# Substitutions in a minibinder against a UspA domain-containing protein

The target is a UspA domain-containing protein from candidate division MSBL1.

Target sequence: MSEKILVAVDGSKYSKKAFEYSLNEAKQLNKSITILKVVPTLGYPENLFDESIKSKVEEAENLTQKWKNEAKNENVEANAEVMIEEDAATGIAKYADKENFDLIILGSRGKTDLETVHLGSVSEGVVKRARCPVLVIR

Starting minibinder: MDEELEEKVLKAAEEIAKKIDSERLAKYFKSAVKGAFRQGKNGEYSYALYFNTNDKRYTVEIDEDGEISLEEEEL

In silico complex, binder last:
């Protein structure tokens, strides 16, 4: 009731660190977390759209469910959520606002970001768009 | 030394929270800073906390050594 925590993930080691931070915080505060994976749609032709997106959604469901189970093993209640949106940063910020989250937790980079960047494109996009505090774990 | 750094972090959080119009979001911003300091205290994490108002972005960064930086930028 007090604090709603959203952790956005893509399966990378960076999002794993953010997830682990979120678990520790949830345990300390006796709160639940929501694990969100956004499946982006930008650039898909209509005739390939359904099959490509369906496969990515299944992958996202497997990921979020796996980490929800890890949370359960740590006695942290978690919700697993998958969202389809044009791009990931937009999806994360919109979901957090629509569902009234109080804090977004992210890793500093995603799967495709170069090791040399300080802040990945998704994380930077969320920071620019979010209406609540955004915590980036490095 | 660690108490001095904790006091500095919490003071920064209070100063930024005063600029947040929503009492609810100000509370959660301060809670997030406290949590980040608590978990970073043992050197396990470095992090940055961001919050936007209508015209500014506030950033609180804490590195692995506990060094703090505070930034304001116009949007």
């Amino acid at each position: 009731m007090s604090e709603k925590i959203l952790v956005a993930v893509d399966g990378s080691k960076y999002s794993k660190k953010a997830f682990e931070y979120s678990l520790n915080e949830a345990k300390q505060l006796n709160k639940s977390i929501t694990i969100l994976k956004v499946v982006p749609t930008l650039g898909y032709p209509e005739n390939l759209f359904d099959e490509s997106i369906k496969s990515k959604v299944e992958e996202a469901e497997n990921l979020t469910q796996k980490w929800k189970n890890e949370a359960k093993n740590e006695n942290v209640e978690a919700n697993a959520e998958v969202m389809i949106e044009e791009d990931a940063a937009t999806g994360i910020a919109k979901y957090a606002d629509k569902e009234n989250f109080d804090l977004i937790i992210l890793g500093s980079r995603g799967k495709t970001d170069l090791e040399t960047v300080h802040l990945g494109s998704v994380s930077e996009g969320v920071v620019k768009r979010a209406r609540c505090p955004v915590l980036v774990i490095r | 030394m660690d108490e001095e750094l904790e006091e500095k972090v919490l003071k920064a959080a209070e100063e930024i929270a005063k600029k947040i119009d929503s009492e609810r979001l100000a509370k959660y911003f301060k809670s997030a800073v406290k949590g980040a300091f608590r978990q970073g205290k043992n050197g396990e994490y470095s992090y940055a906390l961001y919050f936007n108002t209508n015209d500014k972005r506030y950033t609180v960064e804490i590195d692995e050594d506990g060094e703090i930086s505070l930034e304001e930028e116009e949007l």

All structures and binding outcomes here are computed predictions, untested by experiment.

## R24E/Y45L

The R24E/Y45L mutant's predicted grip on the target is looser than that of the starting sequence, which remains the working design. Arg24, in the binder's second helix, forms a salt bridge with target Asp102, whereas glutamate puts like charges together. In a binder loop, Tyr45 rests against target Tyr21 and Ile137, while leucine meets Lys17 instead. Charge repulsion is a plausible cause, but either substitution could contribute.

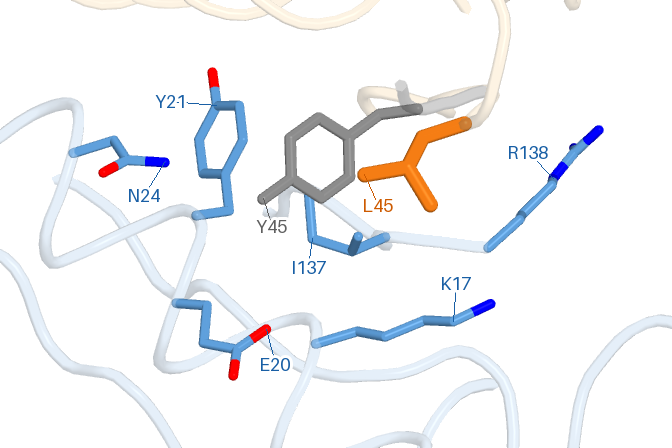
Y45L near target Lys17, Tyr21 and Ile137, with the old side chain gray, the new one orange and target residues blue. The close-ups each come from a single predicted structure, whose polar contacts are dashed; only those that persist from model to model count as bonds in the text.

## Y47E/A48P

With Y47E/A48P, predicted binding worsens sharply, and no reliable bound arrangement emerges. Both positions lie in the binder's first strand, where Tyr47 covers target Leu135 and Ile137, and Ala48 makes a backbone hydrogen bond with target Val136. Glutamate brings charge to a nonpolar surface, and proline lacks the amide hydrogen used in strand pairing. Either could disrupt the interface.

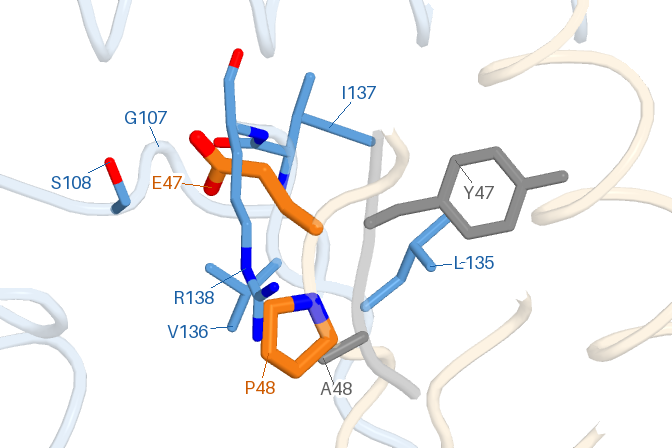
Y47E/A48P, overlaid on the earlier design's pose, beside target Leu135, Val136 and Ile137.

## F29L/Y50R

F29L/Y50R is predicted to be a much weaker binder than the working design, and its placement on the target is uncertain. The binder's helical Phe29 contacts target Pro133, while Tyr50 lies against target Val127 and Val136 and pairs through its backbone with Val134. Charged arginine probably suits these valines poorly, although the smaller Leu29 may share the blame.

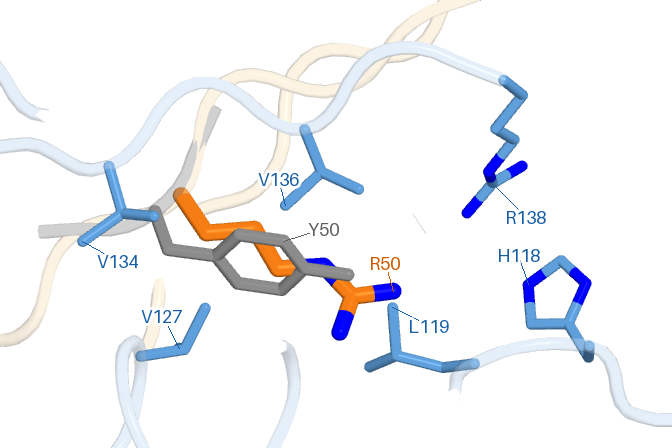
Y50R with target Val127, Val134 and Val136.

## K8E/L25N

Judged against the working design, the modelled hold of K8E/L25N is neither firmer nor looser. Position 8, in the binder's first helix, has no lasting target contact with either charge. In the second helix, Leu25 only grazes target Arg131, Cys132 and Pro133, while asparagine hydrogen-bonds to the Arg131 backbone. The new bond may merely replace one with water. Neither substitution is kept.

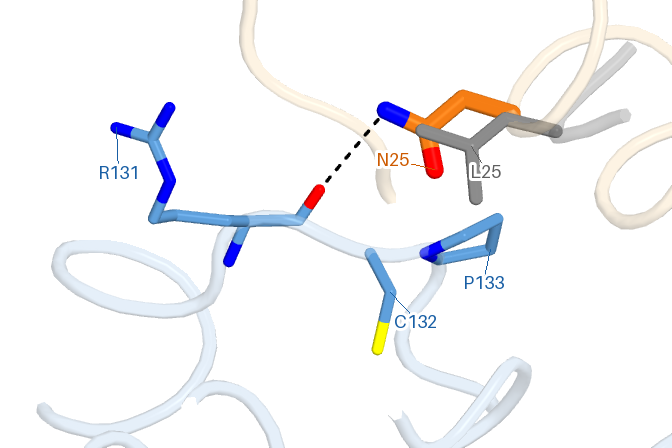
L25N beside target Arg131, Cys132 and Pro133.

## A36I/R57Q

With A36I/R57Q, predicted affinity improves, and this mutant becomes the working design. Ile36, in the binder's second helix, retains alanine's backbone hydrogen bond to target Tyr21 and also reaches target Leu135. In the second strand, Gln57 only brushes target Val127, against which arginine packs. The binder's Tyr45 loses contact with target Tyr21, and its Tyr47 with Leu135. Isoleucine's added nonpolar surface may explain the gain, but this pair alone cannot establish that.

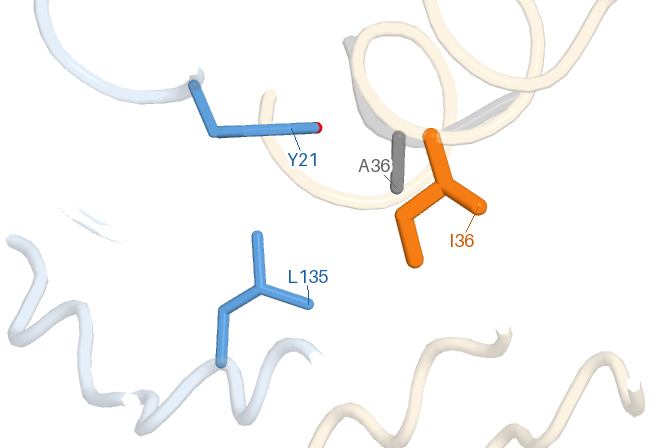
A36I with target Tyr21 and Leu135.

## S46W

S46W is predicted to be unfavorable for binding and is dropped. At the start of the binder's first strand, both serine and tryptophan pair through the backbone with target Arg138. Tryptophan also packs against that arginine, but binder Glu61 loses its salt bridge to it, and binder Tyr45 loses contact with target Lys17. The bulky ring appears to cost more than it contributes.

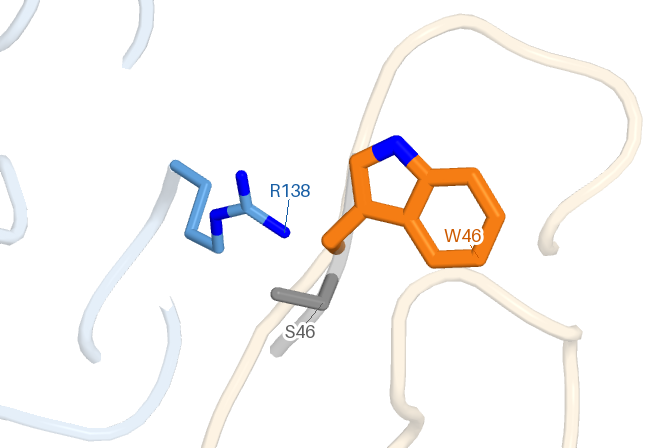
S46W beside target Arg138.

## Q57R/S69T

The Q57R/S69T mutant's computed grip is no tighter or looser than before, so the working design stands. Restored to the binder, Arg57 lies against target Val127 and Lys128, while position 69, in the third strand, stays clear of the target. Binder Asn52 gains a hydrogen bond to the target's Ala130 backbone, and binder Glu61 packs against Arg138. Since restoring arginine makes little difference, A36I is the likelier source of the earlier gain.

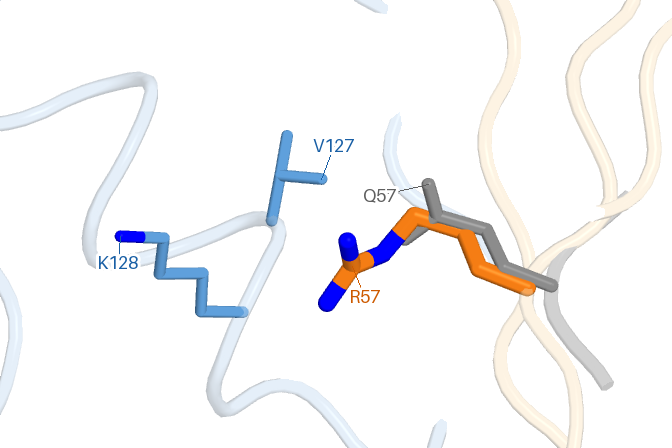
Q57R with target Val127 and Lys128.

## Y50L/F51P

Predicted binding deteriorates greatly with Y50L/F51P, which has no dependable docked structure. Leucine offers less surface than the binder's Tyr50 to target Val127 and Val136. Proline removes the Phe51 ring from target Cys132 and Pro133, and may distort the strand next to its pairing with Val134. Lost packing and altered backbone geometry cannot be separated here.

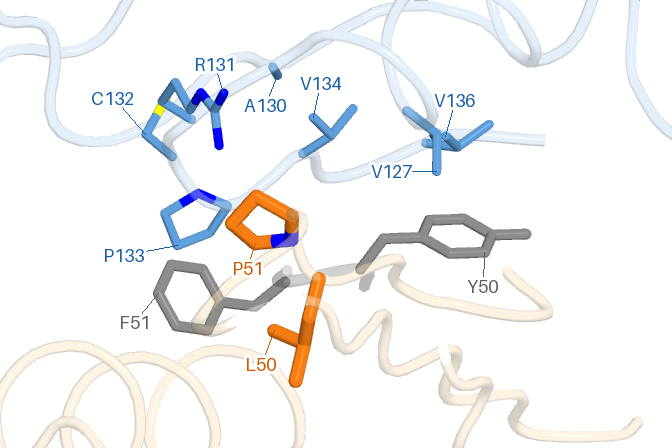
Y50L/F51P among target Val127, Cys132, Pro133, Val134 and Val136.

## Y47L/A48V

Y47L/A48V is expected to bind far more weakly than the working design, and again the bound position is unresolved. The binder's Tyr47 currently contacts target Tyr21 and Ile137, and its Ala48 pairs with Val136. Leucine and valine are both nonpolar and compatible with strands, so shape may be the problem: leucine cannot reproduce a flat ring, and branched valine may crowd the space alanine occupies.

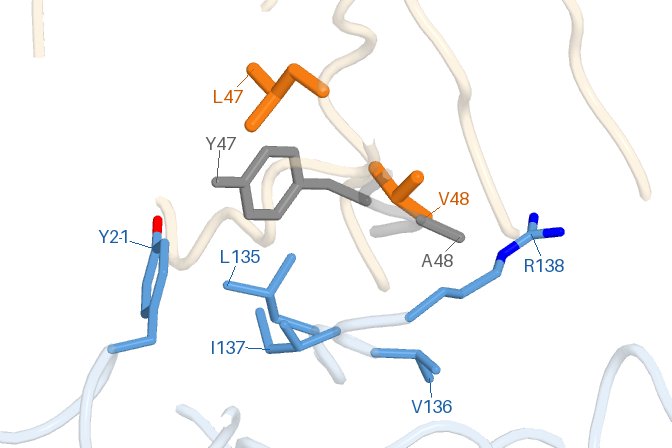
Y47L/A48V, overlaid on the earlier design's pose, near target Tyr21, Val136 and Ile137.

## Y28A

Compared with the working design, Y28A has a much firmer predicted hold, and it is carried forward. Tyr28, in the binder's second helix, lies against target Glu3 and Asp102, whereas alanine contacts Asp102 and Pro133. One turn away, binder Arg24 gains hydrogen bonds to the backbone of target Asn100 and Phe101. Removing the ring probably lets the helix settle closer, showing that a side chain can touch the target and still be in the way.

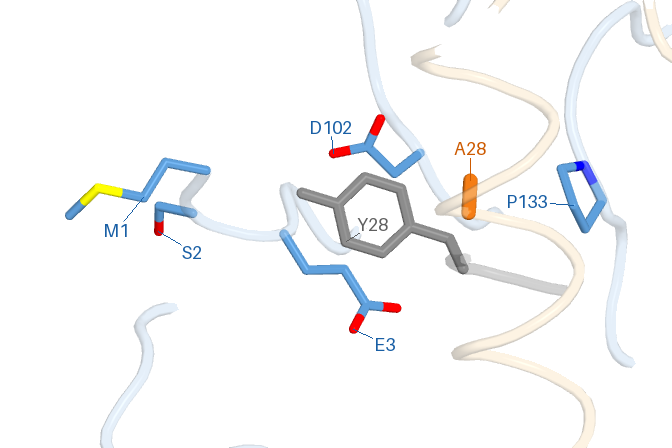
Y28A with target Glu3, Asp102 and Pro133.

## E44F/S46D

Modelled affinity rises with E44F/S46D, making it the new working design. In the binder's loop, Phe44 reaches target Asn24, where glutamate has no stable contact. Asp46 preserves the backbone pairing with target Arg138 and adds packing and a salt bridge, a natural match for that positive side chain. The gain comes despite binder Phe29, Gly35 and Ile36 losing contacts with target Pro133, Tyr21 and Leu135, respectively. Either substitution could be responsible.

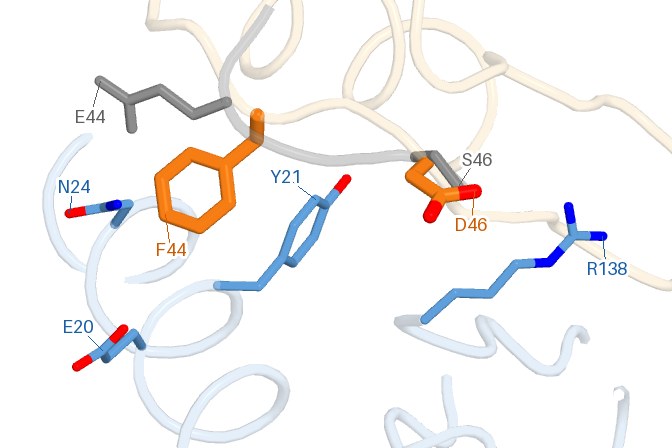
E44F/S46D with target Asn24 and Arg138.

## R24K/F51K

R24K/F51K is predicted to be strongly unfavorable and is not adopted. The binder's Lys24 keeps the salt bridge to target Asp102 but loses arginine's other contacts with Asn100 and Phe101. Binder Lys51 leaves target Cys132 and Pro133, instead hydrogen-bonding to the backbone of Val127 and Ala130 and contacting Val134. Binder Ala28 and Tyr47 also lose packing on target Pro133 and Leu135. The new polar contacts appear to be poor compensation.

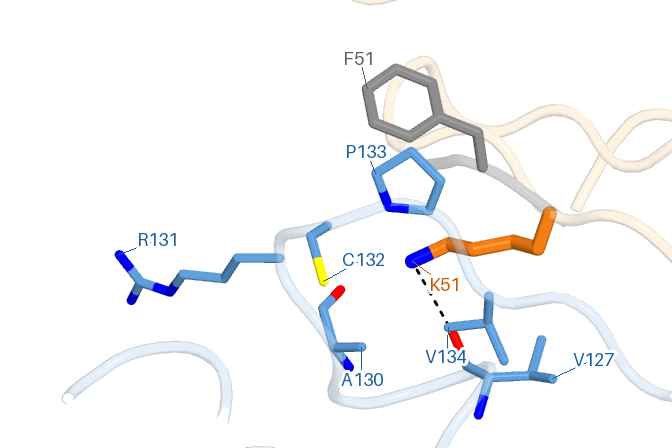
F51K among target Val127, Ala130, Cys132, Pro133 and Val134.

## R24K

With R24K alone, the predicted grip is essentially unchanged, and the working design keeps arginine. Lysine retains the salt bridge with target Asp102 and packs against Asn100, while binder Ile36 regains contact with target Leu135. The hydrogen bonds to the target's Asn100 and Phe101 backbone disappear, so positive charge seems to matter more than those bonds. This also points to F51K as the main liability in the preceding mutant.

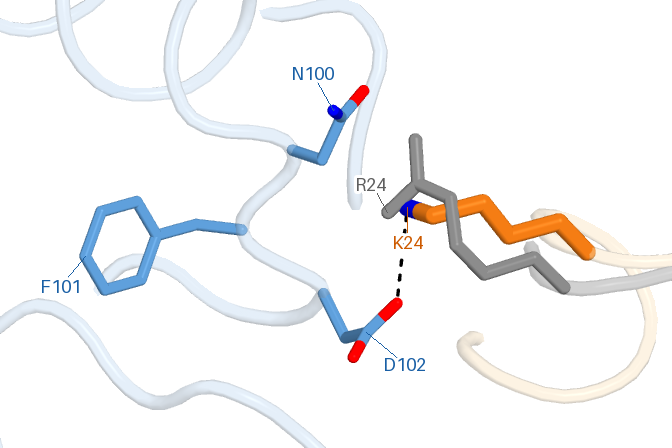
R24K with target Asn100, Phe101 and Asp102.

## F44Q

Predicted binding holds steady with F44Q, which is not retained. Glutamine scarcely reaches target Asn24. Binder Gly35 and Ile36 recover their contacts with target Tyr21 and Leu135, while binder Arg38 loses target Leu29. The ring at position 44 seems dispensable, which favors S46D as the source of the earlier improvement, though removing Glu44 may also have helped.

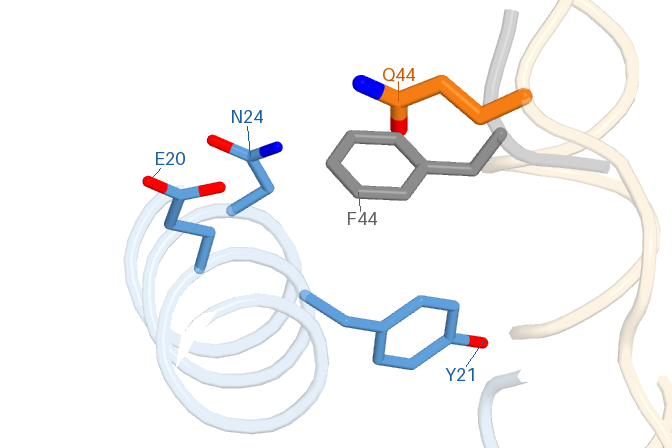
F44Q near target Glu20, Tyr21 and Asn24.

## E23K/F51K

E23K/F51K is computed to be a far weaker binder than the working design. Position 23, in the binder's second helix, makes no persistent target contact before or after. Here binder Lys51 stays against target Cys132 and Pro133 and hydrogen-bonds to the Arg131 backbone, while binder Ala28 loses Pro133 amid other shifts along the helix. Both Lys51 mutants fare badly despite different contacts, suggesting that this site prefers phenylalanine's nonpolar ring to a charged chain.

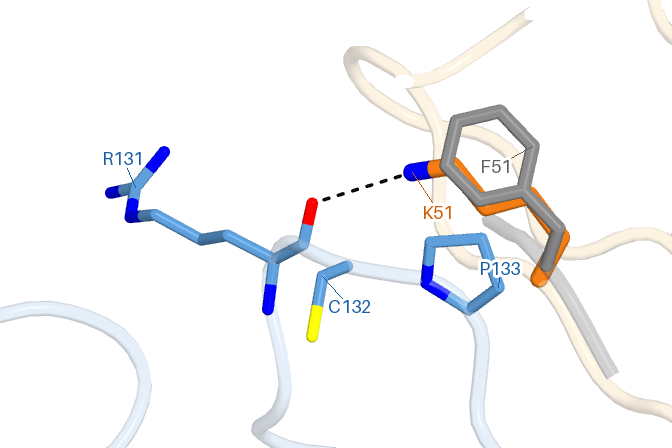
F51K beside target Arg131, Cys132 and Pro133.

## Y47W

Relative to the working design, the predicted hold of Y47W is looser, so tyrosine stays. Both binder side chains lie against target Tyr21, Leu135 and Ile137, and the contacts therefore do not explain the loss. The larger ring may simply fit less well.

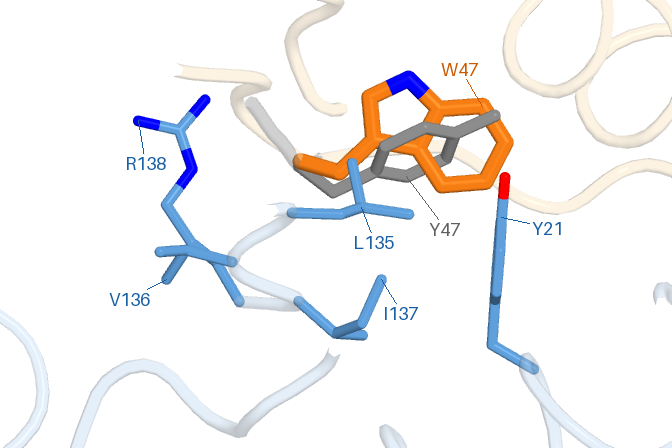
Y47W with target Tyr21, Leu135 and Ile137.

## I36Y

Expected affinity falls with I36Y, and isoleucine is retained. At this stage either binder side chain only skims target Tyr21. Further along the helix, Phe29 and Ala32 gain contacts with target Pro133 and Leu103, but Ala28 loses Pro133, and Arg24 loses its packing on target Asn100 and its hydrogen bond to Phe101. The larger tyrosine may shift how the helix sits.

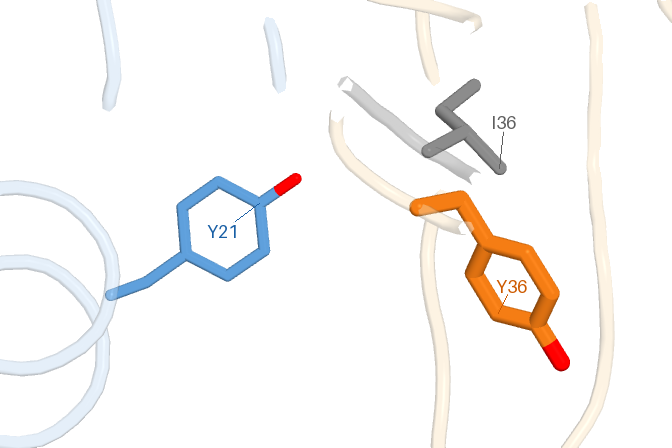
I36Y beside target Tyr21.

## The final design

The best design overall carries Y28A/A36I/E44F/S46D/R57Q. It is predicted to bind far better than the starting sequence, with a confidently modelled interface.

Final sequence: MDEELEEKVLKAAEEIAKKIDSERLAKAFKSAVKGIFRQGKNGFYDYALYFNTNDKQYTVEIDEDGEISLEEEEL

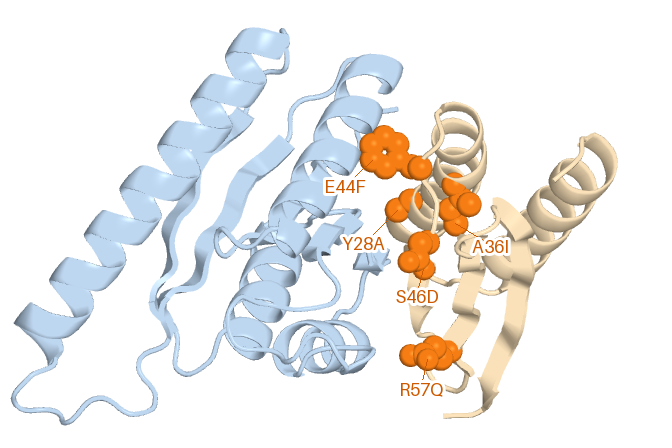
The final complex, with the target pale blue, the binder pale orange and side chains that differ from the start as orange spheres.

## What the target favors

The predictions favor a binder strand, residues 46 to 52, whose backbone pairs with target Val134, Val136 and Arg138. Its preferred side chains are Tyr47 over target Tyr21, Leu135 and Ile137, a small Ala48, Tyr50 over Val127 and Val136, and Phe51 over Cys132 and Pro133. Binder Leu49 adds packing on target Pro133 and Leu135. Mutants that put proline into this strand or replace its rings with charged or aliphatic residues fare very poorly, although all involve paired substitutions. Even tryptophan at 47 is disfavored.

Around that core, the models favor complementary charges: arginine or lysine at binder position 24 for target Asp102, and aspartate at 46, alongside Glu61, for target Arg138. Binder Arg38 and Gln39 engage target Glu25, but their importance is untested. Glutamate at 24 and tryptophan at 46 are best avoided.

On the binder's second helix, the predictions favor modest size, with alanine at 28 and isoleucine at 36 each preferable to tyrosine. Positions 8, 25, 44, 57 and 69 appear more tolerant, at least for the residues tried.